# A minibinder interface on the glycine–tRNA ligase beta subunit

The target was a segment of the gammaproteobacterial beta subunit of glycine–tRNA ligase, the enzyme that attaches glycine to its tRNA.

Target sequence: MLARRPTRPADFDARMKAVSHFRTLEAASALAAANKRVSNILAKSDETLNERVNAATLKEPEEIALAMQVVVLRDKLEPYFAEGRYQEALVELAELRDVIDAFFEKVMVNVEDKELRINRLSMLEKLRELFLRVADISLLQ

Starting binder (67 residues): SREAERIFEALKRYVERNPELAEIFRKALELLRSDSGSPESSDRFREALREFLEPIRGYRQRLFLRQ

Modelled complex:
């Protein structure tokens, strides 16, 4: 049985779809875990949050890392959303997992300094907004 | 090296085009310069900046190659 052009393109496409599907499941699991953690923290607060993260208020290295990555991914993901490439957006967004874990390991959100607390909660809200863009769109499909 | 200089300049231009990112990056540099704390804290800041640079460097490199 010799390789044929129709068979070879179909086999390649099937392999790429399988890899994409597996990475999407991994990404969805990581996203769900992160979203649950962030949502639980935000649900415990009824404070009015900032519309933007205030860079001047950032203090911890893990805080900086998360803030930078949220901005980078927000901008990077816009073409994906515009083109309907939601699975690719999900995979990219899941790359925040390590940065999010480091943030929660090293940074306390519910501190007594109100400006610092609100800024950290506001950053988590921005992160949650990114998750919901992917999650909400997936549910409609 | 010259490749490293090109990547640094592309990264600088990317940050300058994004005011929100530029504010965060400037704050990061401020904290790094003024941090006379433990070597552990300085290492954490360097790690944070390194991890930030990796995704941007790949993104800029892909855009460059598509030209």
């Amino acid at each position: 049985m010799l390789a044929r052009r129709p068979t070879r393109p179909a086999d390649f496409d099937a392999r790429m779809k399988a890899v994409s599907h597996f990475r999407t499941l991994e990404a969805a699991s990581a996203l769900a875990a992160a979203n649950k953690r962030v949502s639980n923290i935000l649900a415990k607060s009824d404070e009015t949050l900032n519309e933007r993260v205030n860079a001047a208020t950032l203090k911890e290295p893990e805080e900086i890392a998360l803030a930078m990555q949220v901005v980078v991914l927000r901008d990077k993901l816009e073409p994906y959303f515009a083109e309907g490439r939601y699975q690719e957006a999900l995979v990219e967004l899941a790359e925040l997992r390590d940065v999010i874990d480091a943030f929660f390991e090293k940074v306390m959100v519910n501190v007594e300094d109100k400006e610092l607390r609100i800024n950290r909660l506001s950053m988590l809200e921005k992160l949650r907004e990114l998750f919901l863009r992917v999650a909400d769109i997936s549910l409609l499909q | 090296s010259r490749e490293a200089e090109r990547i640094f300049e592309a990264l600088k231009r990317y940050v300058e085009r994004n005011p929100e990112l530029a504010e965060i990056f400037r704050k990061a540099l401020e904290l790094l310069r003024s941090d006379s704390g433990s070597p552990e804290s300085s290492d954490r800041f360097r790690e944070a900046l390194r991890e930030f640079l990796e995704p941007i460097r790949g993104y800029r490199q892909r855009l460059f190659l598509r030209q």

The site was a largely helical surface on which target P61, I64, M68, V71 and V72 formed a hydrophobic strip, flanked by E60 and E62 at one end and R74 and D75 at the other. Helices 2 and 3 of the binder lay against it.

All structures and outcomes here come from computed predictions, not from measurements. Each mutant was made from, and compared with, the best design up to that point, called the parent sequence. All changes were in the binder.

## The edges of the site

The first mutant modeled was E23Y with L31F, and it appeared to impair binding severely. In helix 2 of the parent, E23 formed a salt bridge with target R52 and L31 lay against target K59. Tyrosine could not keep the ion pair, and phenylalanine added bulk. No reliable pose emerged, so the two effects could not be separated.

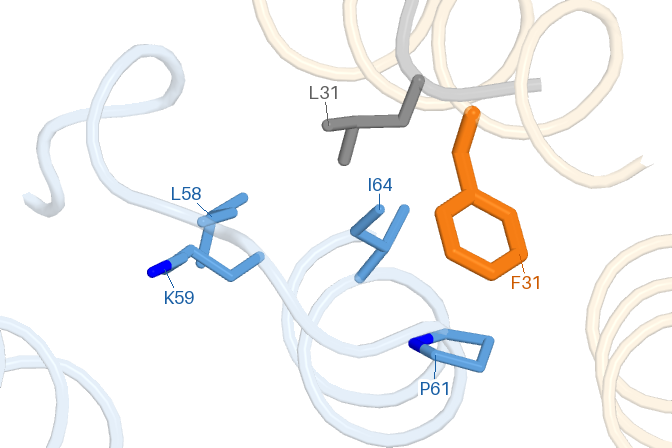
L31F near target L58, K59, P61 and I64, with the old side chain in gray, the new one in orange and target residues in blue. These views use one predicted model apiece and draw its polar contacts as dashes; a bond that most other predictions lack is treated as absent in the text.

Predicted binding of the E20K/E51R mutant was also greatly impaired. Binder E20 had touched target V71 and paired with R74, while E51, in helix 3, made a backbone hydrogen bond to target Q69. The mutant's placement was uncertain, but a lysine facing R74 would plausibly replace attraction with repulsion.

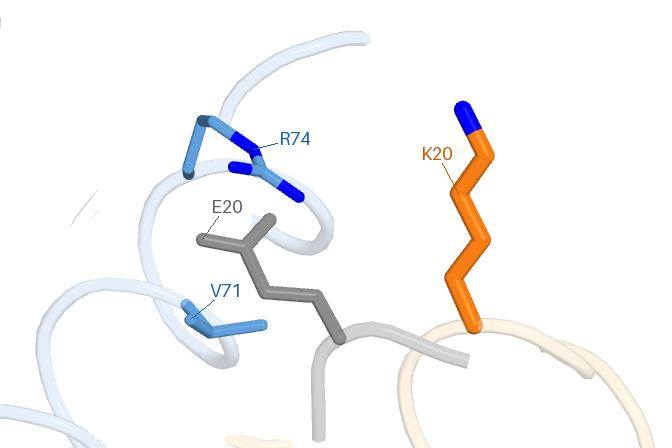
E20K, laid onto the parent's pose, beside target V71 and R74.

With E23Q and F45Y in place, the binder appeared to match the parent sequence. Q23 gave up the salt bridge to target R52 and only grazed A55. Binder F45 had rested on target E60 and P61, whereas Y45 contacted P61 and I64 and hydrogen-bonded to the K59 backbone. Either the salt bridge mattered little or the new contacts offset its loss. Neither change was kept.

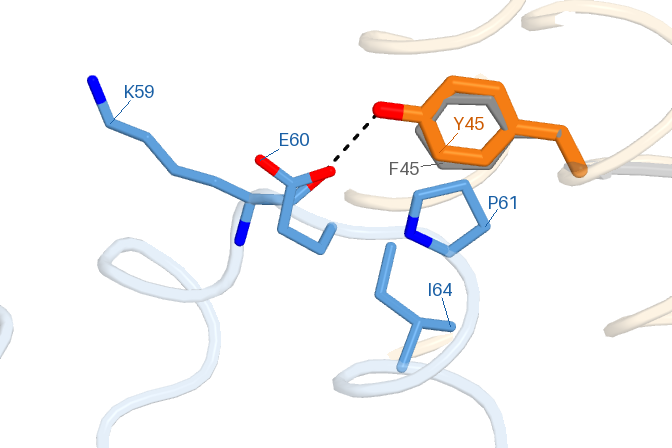
F45Y beside target K59, E60, P61 and I64.

## Around target E60, P61 and E62

The modeled interaction of the R44L/A48V mutant lost strength against the parent. In helix 3, R44 had formed salt bridges with target E60 and E62, and both R44 and A48 had rested on P61. No dependable pose was obtained. Leucine could not pair with the glutamates, and the branched valine may have crowded the proline.

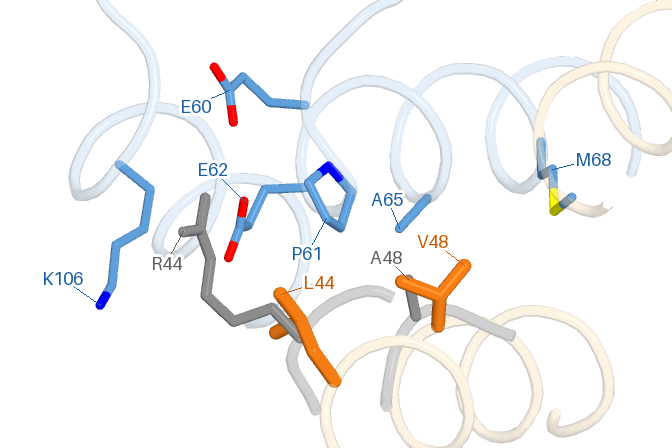
R44L and A48V with target E60, P61, E62, A65, M68 and K106.

Modeled next was R44F with Y59W, which appeared to weaken binding drastically and left the binder's position unresolved. Y59, in a binder loop, had no steady contact with the target. Loss of the positive charge facing target E60 and E62 was therefore the simpler explanation, although a cost from tryptophan was not excluded.

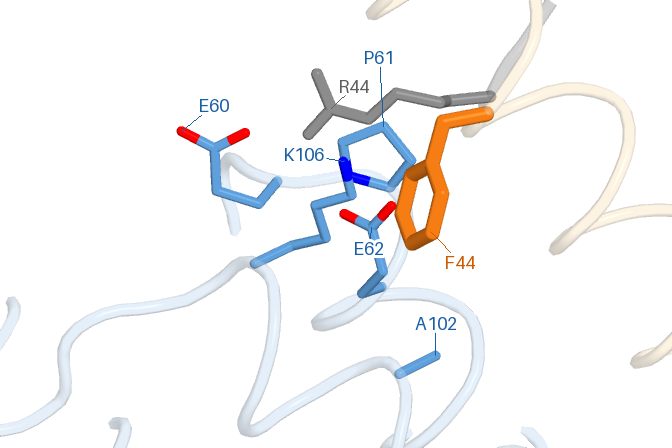
R44F, laid onto the parent's pose, with target E60, P61, E62, A102 and K106.

## The hydrophobic strip

In predicted binding, the E20Y/I24V mutant was essentially unchanged. Y20 lost the salt bridge to target R74 but kept V71, lay against R52 and V53, and hydrogen-bonded to the V53 backbone. Binder I24 had contacted target L58, I64, A67 and M68, and the shorter valine retained all but A67. The tyrosine's new contacts may have compensated for these losses. The parent was retained.

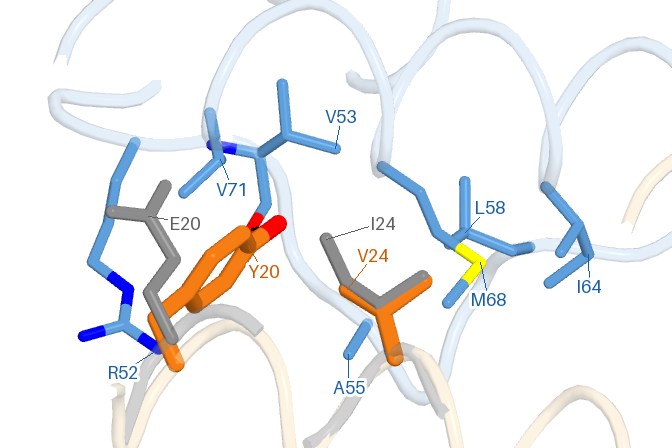
I24V and E20Y with target R52, V53, A55, L58, I64, M68 and V71.

With E20L and A28N, the binder was predicted to fall far short of the parent, and it could not be placed with confidence. Leucine removed the pairing with target R74 and lacked tyrosine's hydrogen-bonding group. At position 28 in helix 2, asparagine put a polar amide where alanine had touched the nonpolar target I64. Either change could have been responsible.

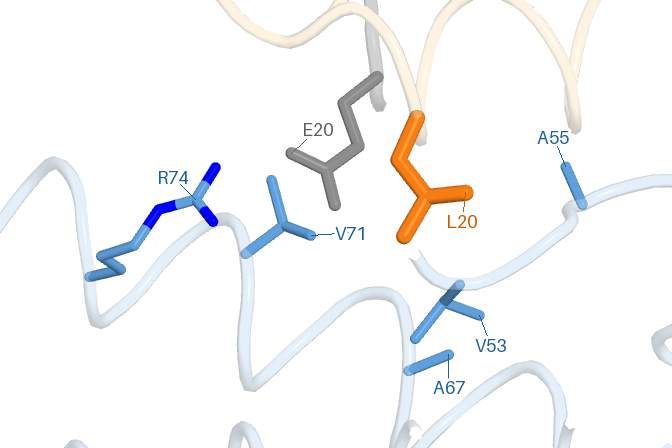
E20L with target V53, A55, A67, V71 and R74.

The predicted interaction of the A28F/F52V mutant gained strength over the parent. F28 offered target I64 a larger nonpolar surface than alanine had. In helix 3, F52 had covered target M68 and V72, while V52 sat on A65 and M68. Elsewhere, binder P55 gained a backbone hydrogen bond to target K76, and binder F45 left E60. Binder E51 reached target V99 but also approached the like-charged D98. Adding bulk on one helix and removing it from the other may have reseated the binder. Both changes were carried forward.

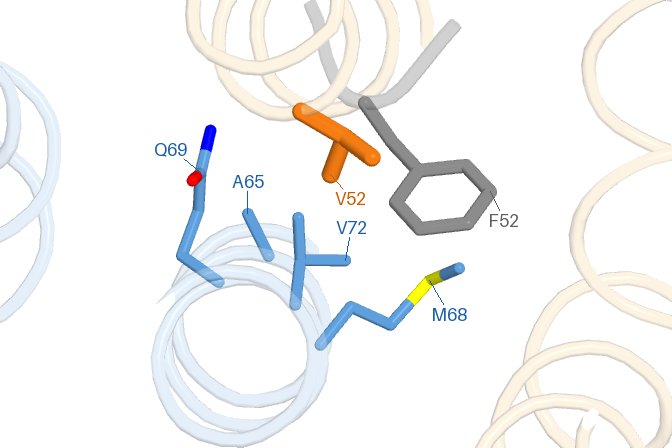
F52V with target A65, M68, Q69 and V72.

## The flanking salt bridges and neighboring packing

The E20A/R44Q mutant, when modeled, appeared to impair binding heavily. It removed the ion pairs at both ends of the strip, with target R74 on one side and E60 and E62 on the other, and gave no trustworthy pose. Alanine was probably too short to make substitute contacts, and glutamine lacked arginine's charge.

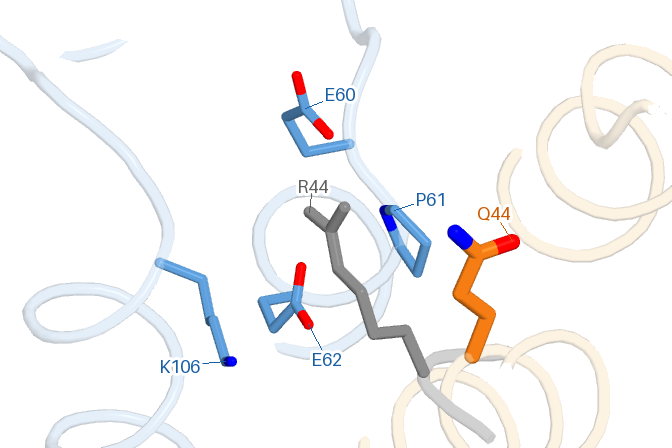
R44Q, laid onto the parent's pose, with target E60, P61, E62 and K106.

Computed binding of the I24L/A48E mutant was much poorer, with no well-defined pose. In this parent, I24 fitted against target L58, A67 and M68, and leucine's different branching may have suited that surface less well. E48 would have placed a larger, negative side chain at target P61, close in sequence to two glutamates.

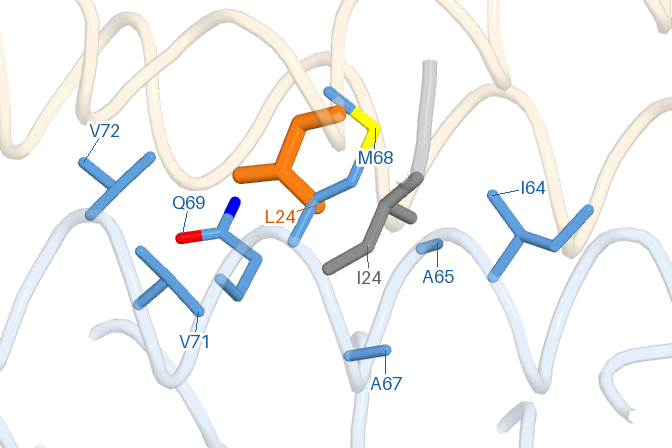
I24L, laid onto the parent's pose, with target I64, A65, A67, M68, Q69, V71 and V72.

Carrying E20R and I24L, the binder appeared to underperform the parent by a wide margin, and its pose was again uncertain. Like lysine earlier, arginine at position 20 would have confronted target R74 with a positive charge. I24L had now featured in two large losses, but with a plausibly disruptive partner each time.

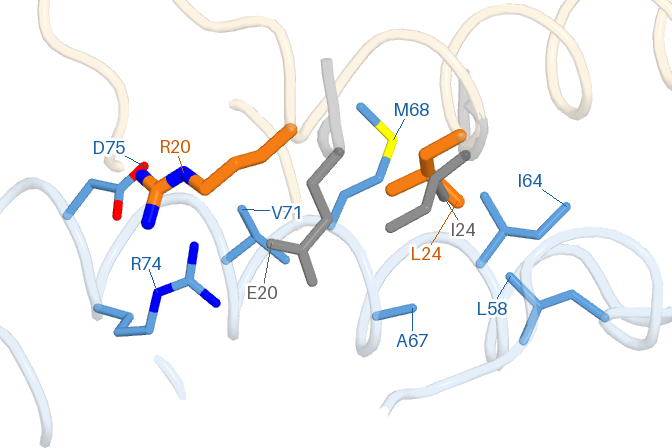
I24L and E20R, laid onto the parent's pose, with target L58, I64, A67, M68, V71, R74 and D75.

## The surfaces at target D98, I64 and E62

The modeled interaction of the F28Q/E51L mutant lost much of the parent's strength. Leucine would have removed the repulsion between binder E51 and target D98, but glutamine replaced the aromatic ring on target I64 with a polar group. No pose was reliable enough to interpret, although the result echoed that of the A28N mutant.

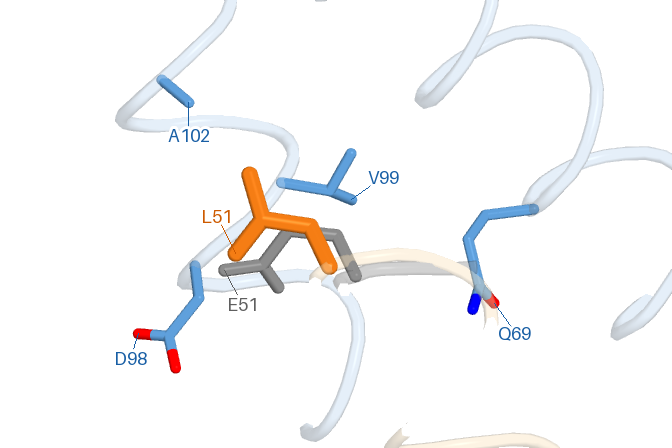
E51L with target Q69, D98, V99 and A102.

The next model combined L11I with E51R, and the pair appeared to enhance binding. Position 11, in helix 1, made no steady target contact before or after. R51 kept the backbone hydrogen bond to target Q69, lay along V99 and A102, and removed the like-charge encounter with D98. Binder I24 and K27 also gained contact with target I64. Charge relief was a likely contributor, so the earlier loss with E51R may have reflected its partner, E20K, or the different parent. Both changes were carried forward.

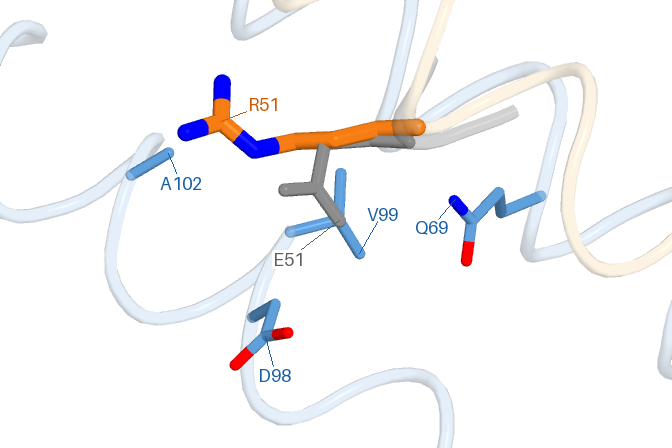
E51R with target Q69, D98, V99 and A102.

Predicted binding of the R44N/Y59G mutant was severely impaired, and the binder's placement was doubtful. Asparagine was too short and uncharged to reproduce arginine's bridges to target E60 and E62. Binder Y59 by now rested on target K76, so glycine also removed a contact and may have loosened the loop.

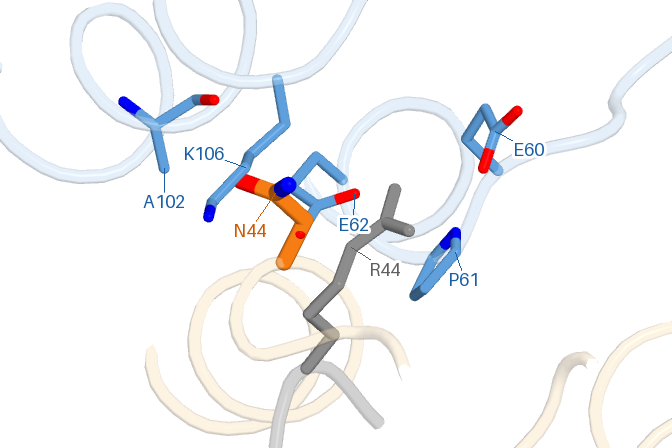
R44N, laid onto the parent's pose, with target E60, P61, E62, A102 and K106.

## From target M68 to P61

With L21A and I24K in place, the binder appeared to bind far less well than the parent and had no convincing pose. In helix 2, L21 had covered target M68, V71 and V72, and I24 had contacted L58, I64, A67 and M68. Alanine reduced the nonpolar surface, while lysine would have brought a charge into a hydrophobic patch, probably at considerable cost.

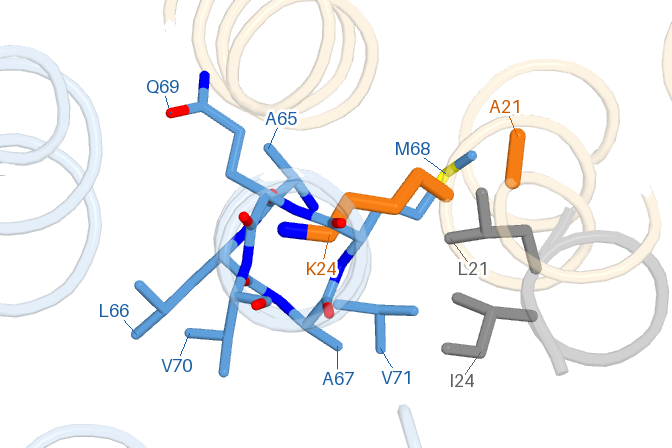
I24K and L21A, laid onto the parent's pose, with target A65, L66, A67, M68, Q69, V70 and V71.

The computed interaction of the L31F/R51L mutant was weaker than the parent's. Binder residue 31 moved from target K59 and I64 to P61. L51 kept the backbone bond to target Q69 and touched D98 and V99, but lost A102 and offered the aspartate no positive charge. Binder E23, I24 and F45 lost contact with target A55, I64 and P61, respectively, suggesting that the fit had shifted.

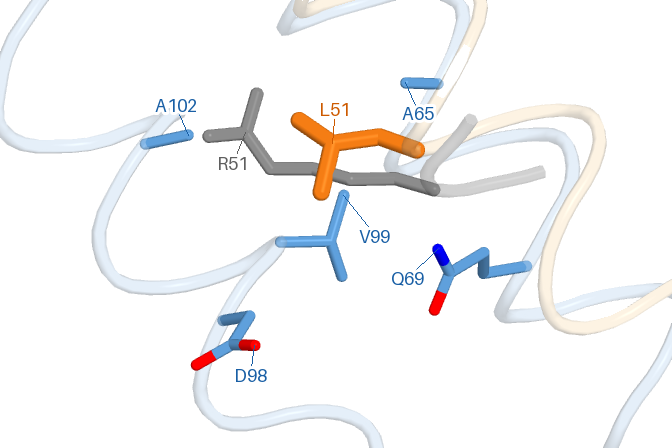
R51L with target A65, Q69, D98, V99 and A102.

When L21A was modeled with F25Y, the pair appeared to improve binding. A21 retained only target M68, and Y25, also in helix 2, merely brushed the M68 that F25 had rested on. These reduced contacts did not explain the gain. However, binder Y14 in helix 1 now lay on target V72 and hydrogen-bonded to D75, perhaps using room vacated by the leucine. Binder R51 also reached target A65, while binder E23 left A55. The result pointed to I24K as the likelier cause of the earlier loss with L21A. Both changes were carried forward.

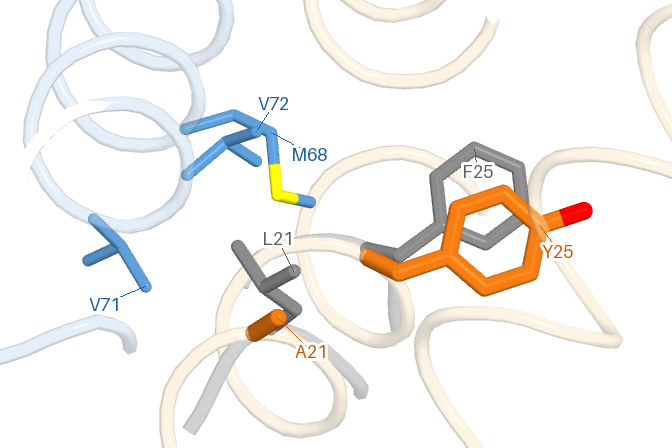
L21A and F25Y with target M68, V71 and V72.

In predicted binding, the S41L/A48S mutant was greatly impaired, despite new contacts. In helix 3, S41 had no steady partner, whereas L41 touched target P61. S48 stayed on P61 and added a hydrogen bond to its backbone. Meanwhile, binder I24 and K27 lost target I64, and binder R50 lost a salt bridge with target D98. Extra bulk around the proline may have displaced the binder from more useful contacts.

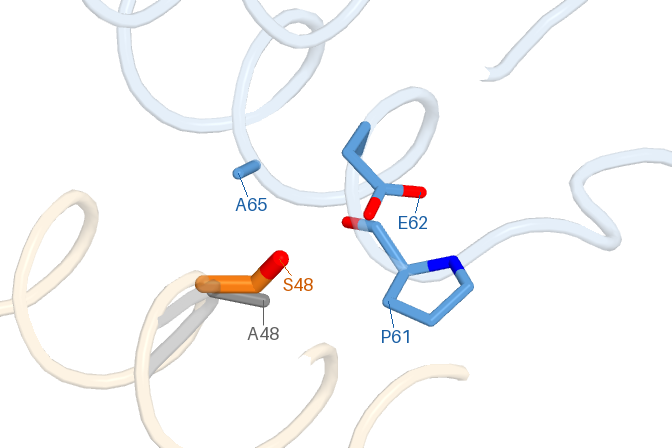
A48S with target P61, E62 and A65.

## What the predictions favor on this target

The best design carried L11I, L21A, F25Y, A28F, E51R and F52V. It was predicted to bind far better than the starting binder, with a confidently modeled interface.

Final sequence: SREAERIFEAIKRYVERNPEAAEIYRKFLELLRSDSGSPESSDRFREALRRVLEPIRGYRQRLFLRQ

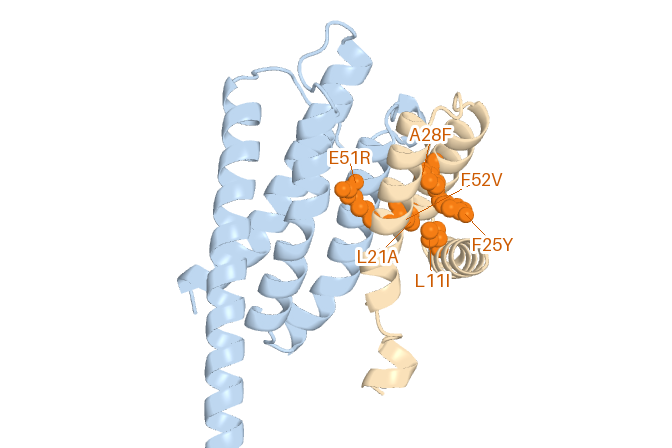
The final complex, with the target in pale blue, the binder in pale orange and side chains that differ from the start as orange spheres.

Because changes were made in pairs, the preferences of individual positions remain inferences. The predictions favored nonpolar coverage of the target's strip, with binder I24 on L58, I64, A67 and M68, binder F28 and L31 on I64, and binder V52 on A65 and M68. Size needed to be matched locally: a small residue at 21 accompanied the engagement of binder Y14 with target V72 and D75, and alanine was preferred at 48, against target P61.

Around the strip, the predictions favored complementary charge. Binder R44 paired with target E60 and E62, and every mutant that replaced it fared worse. Binder R50 and R51 both paired with target D98 in the final model. Binder E20 paired with target R74, and the only replacement tolerated there was tyrosine, which made contacts of its own.

The predictions argued against a positive charge at binder position 20, leucine or lysine at 24, polar amides at 28, phenylalanine at 31, leucine at 51, and anything larger than alanine at 48.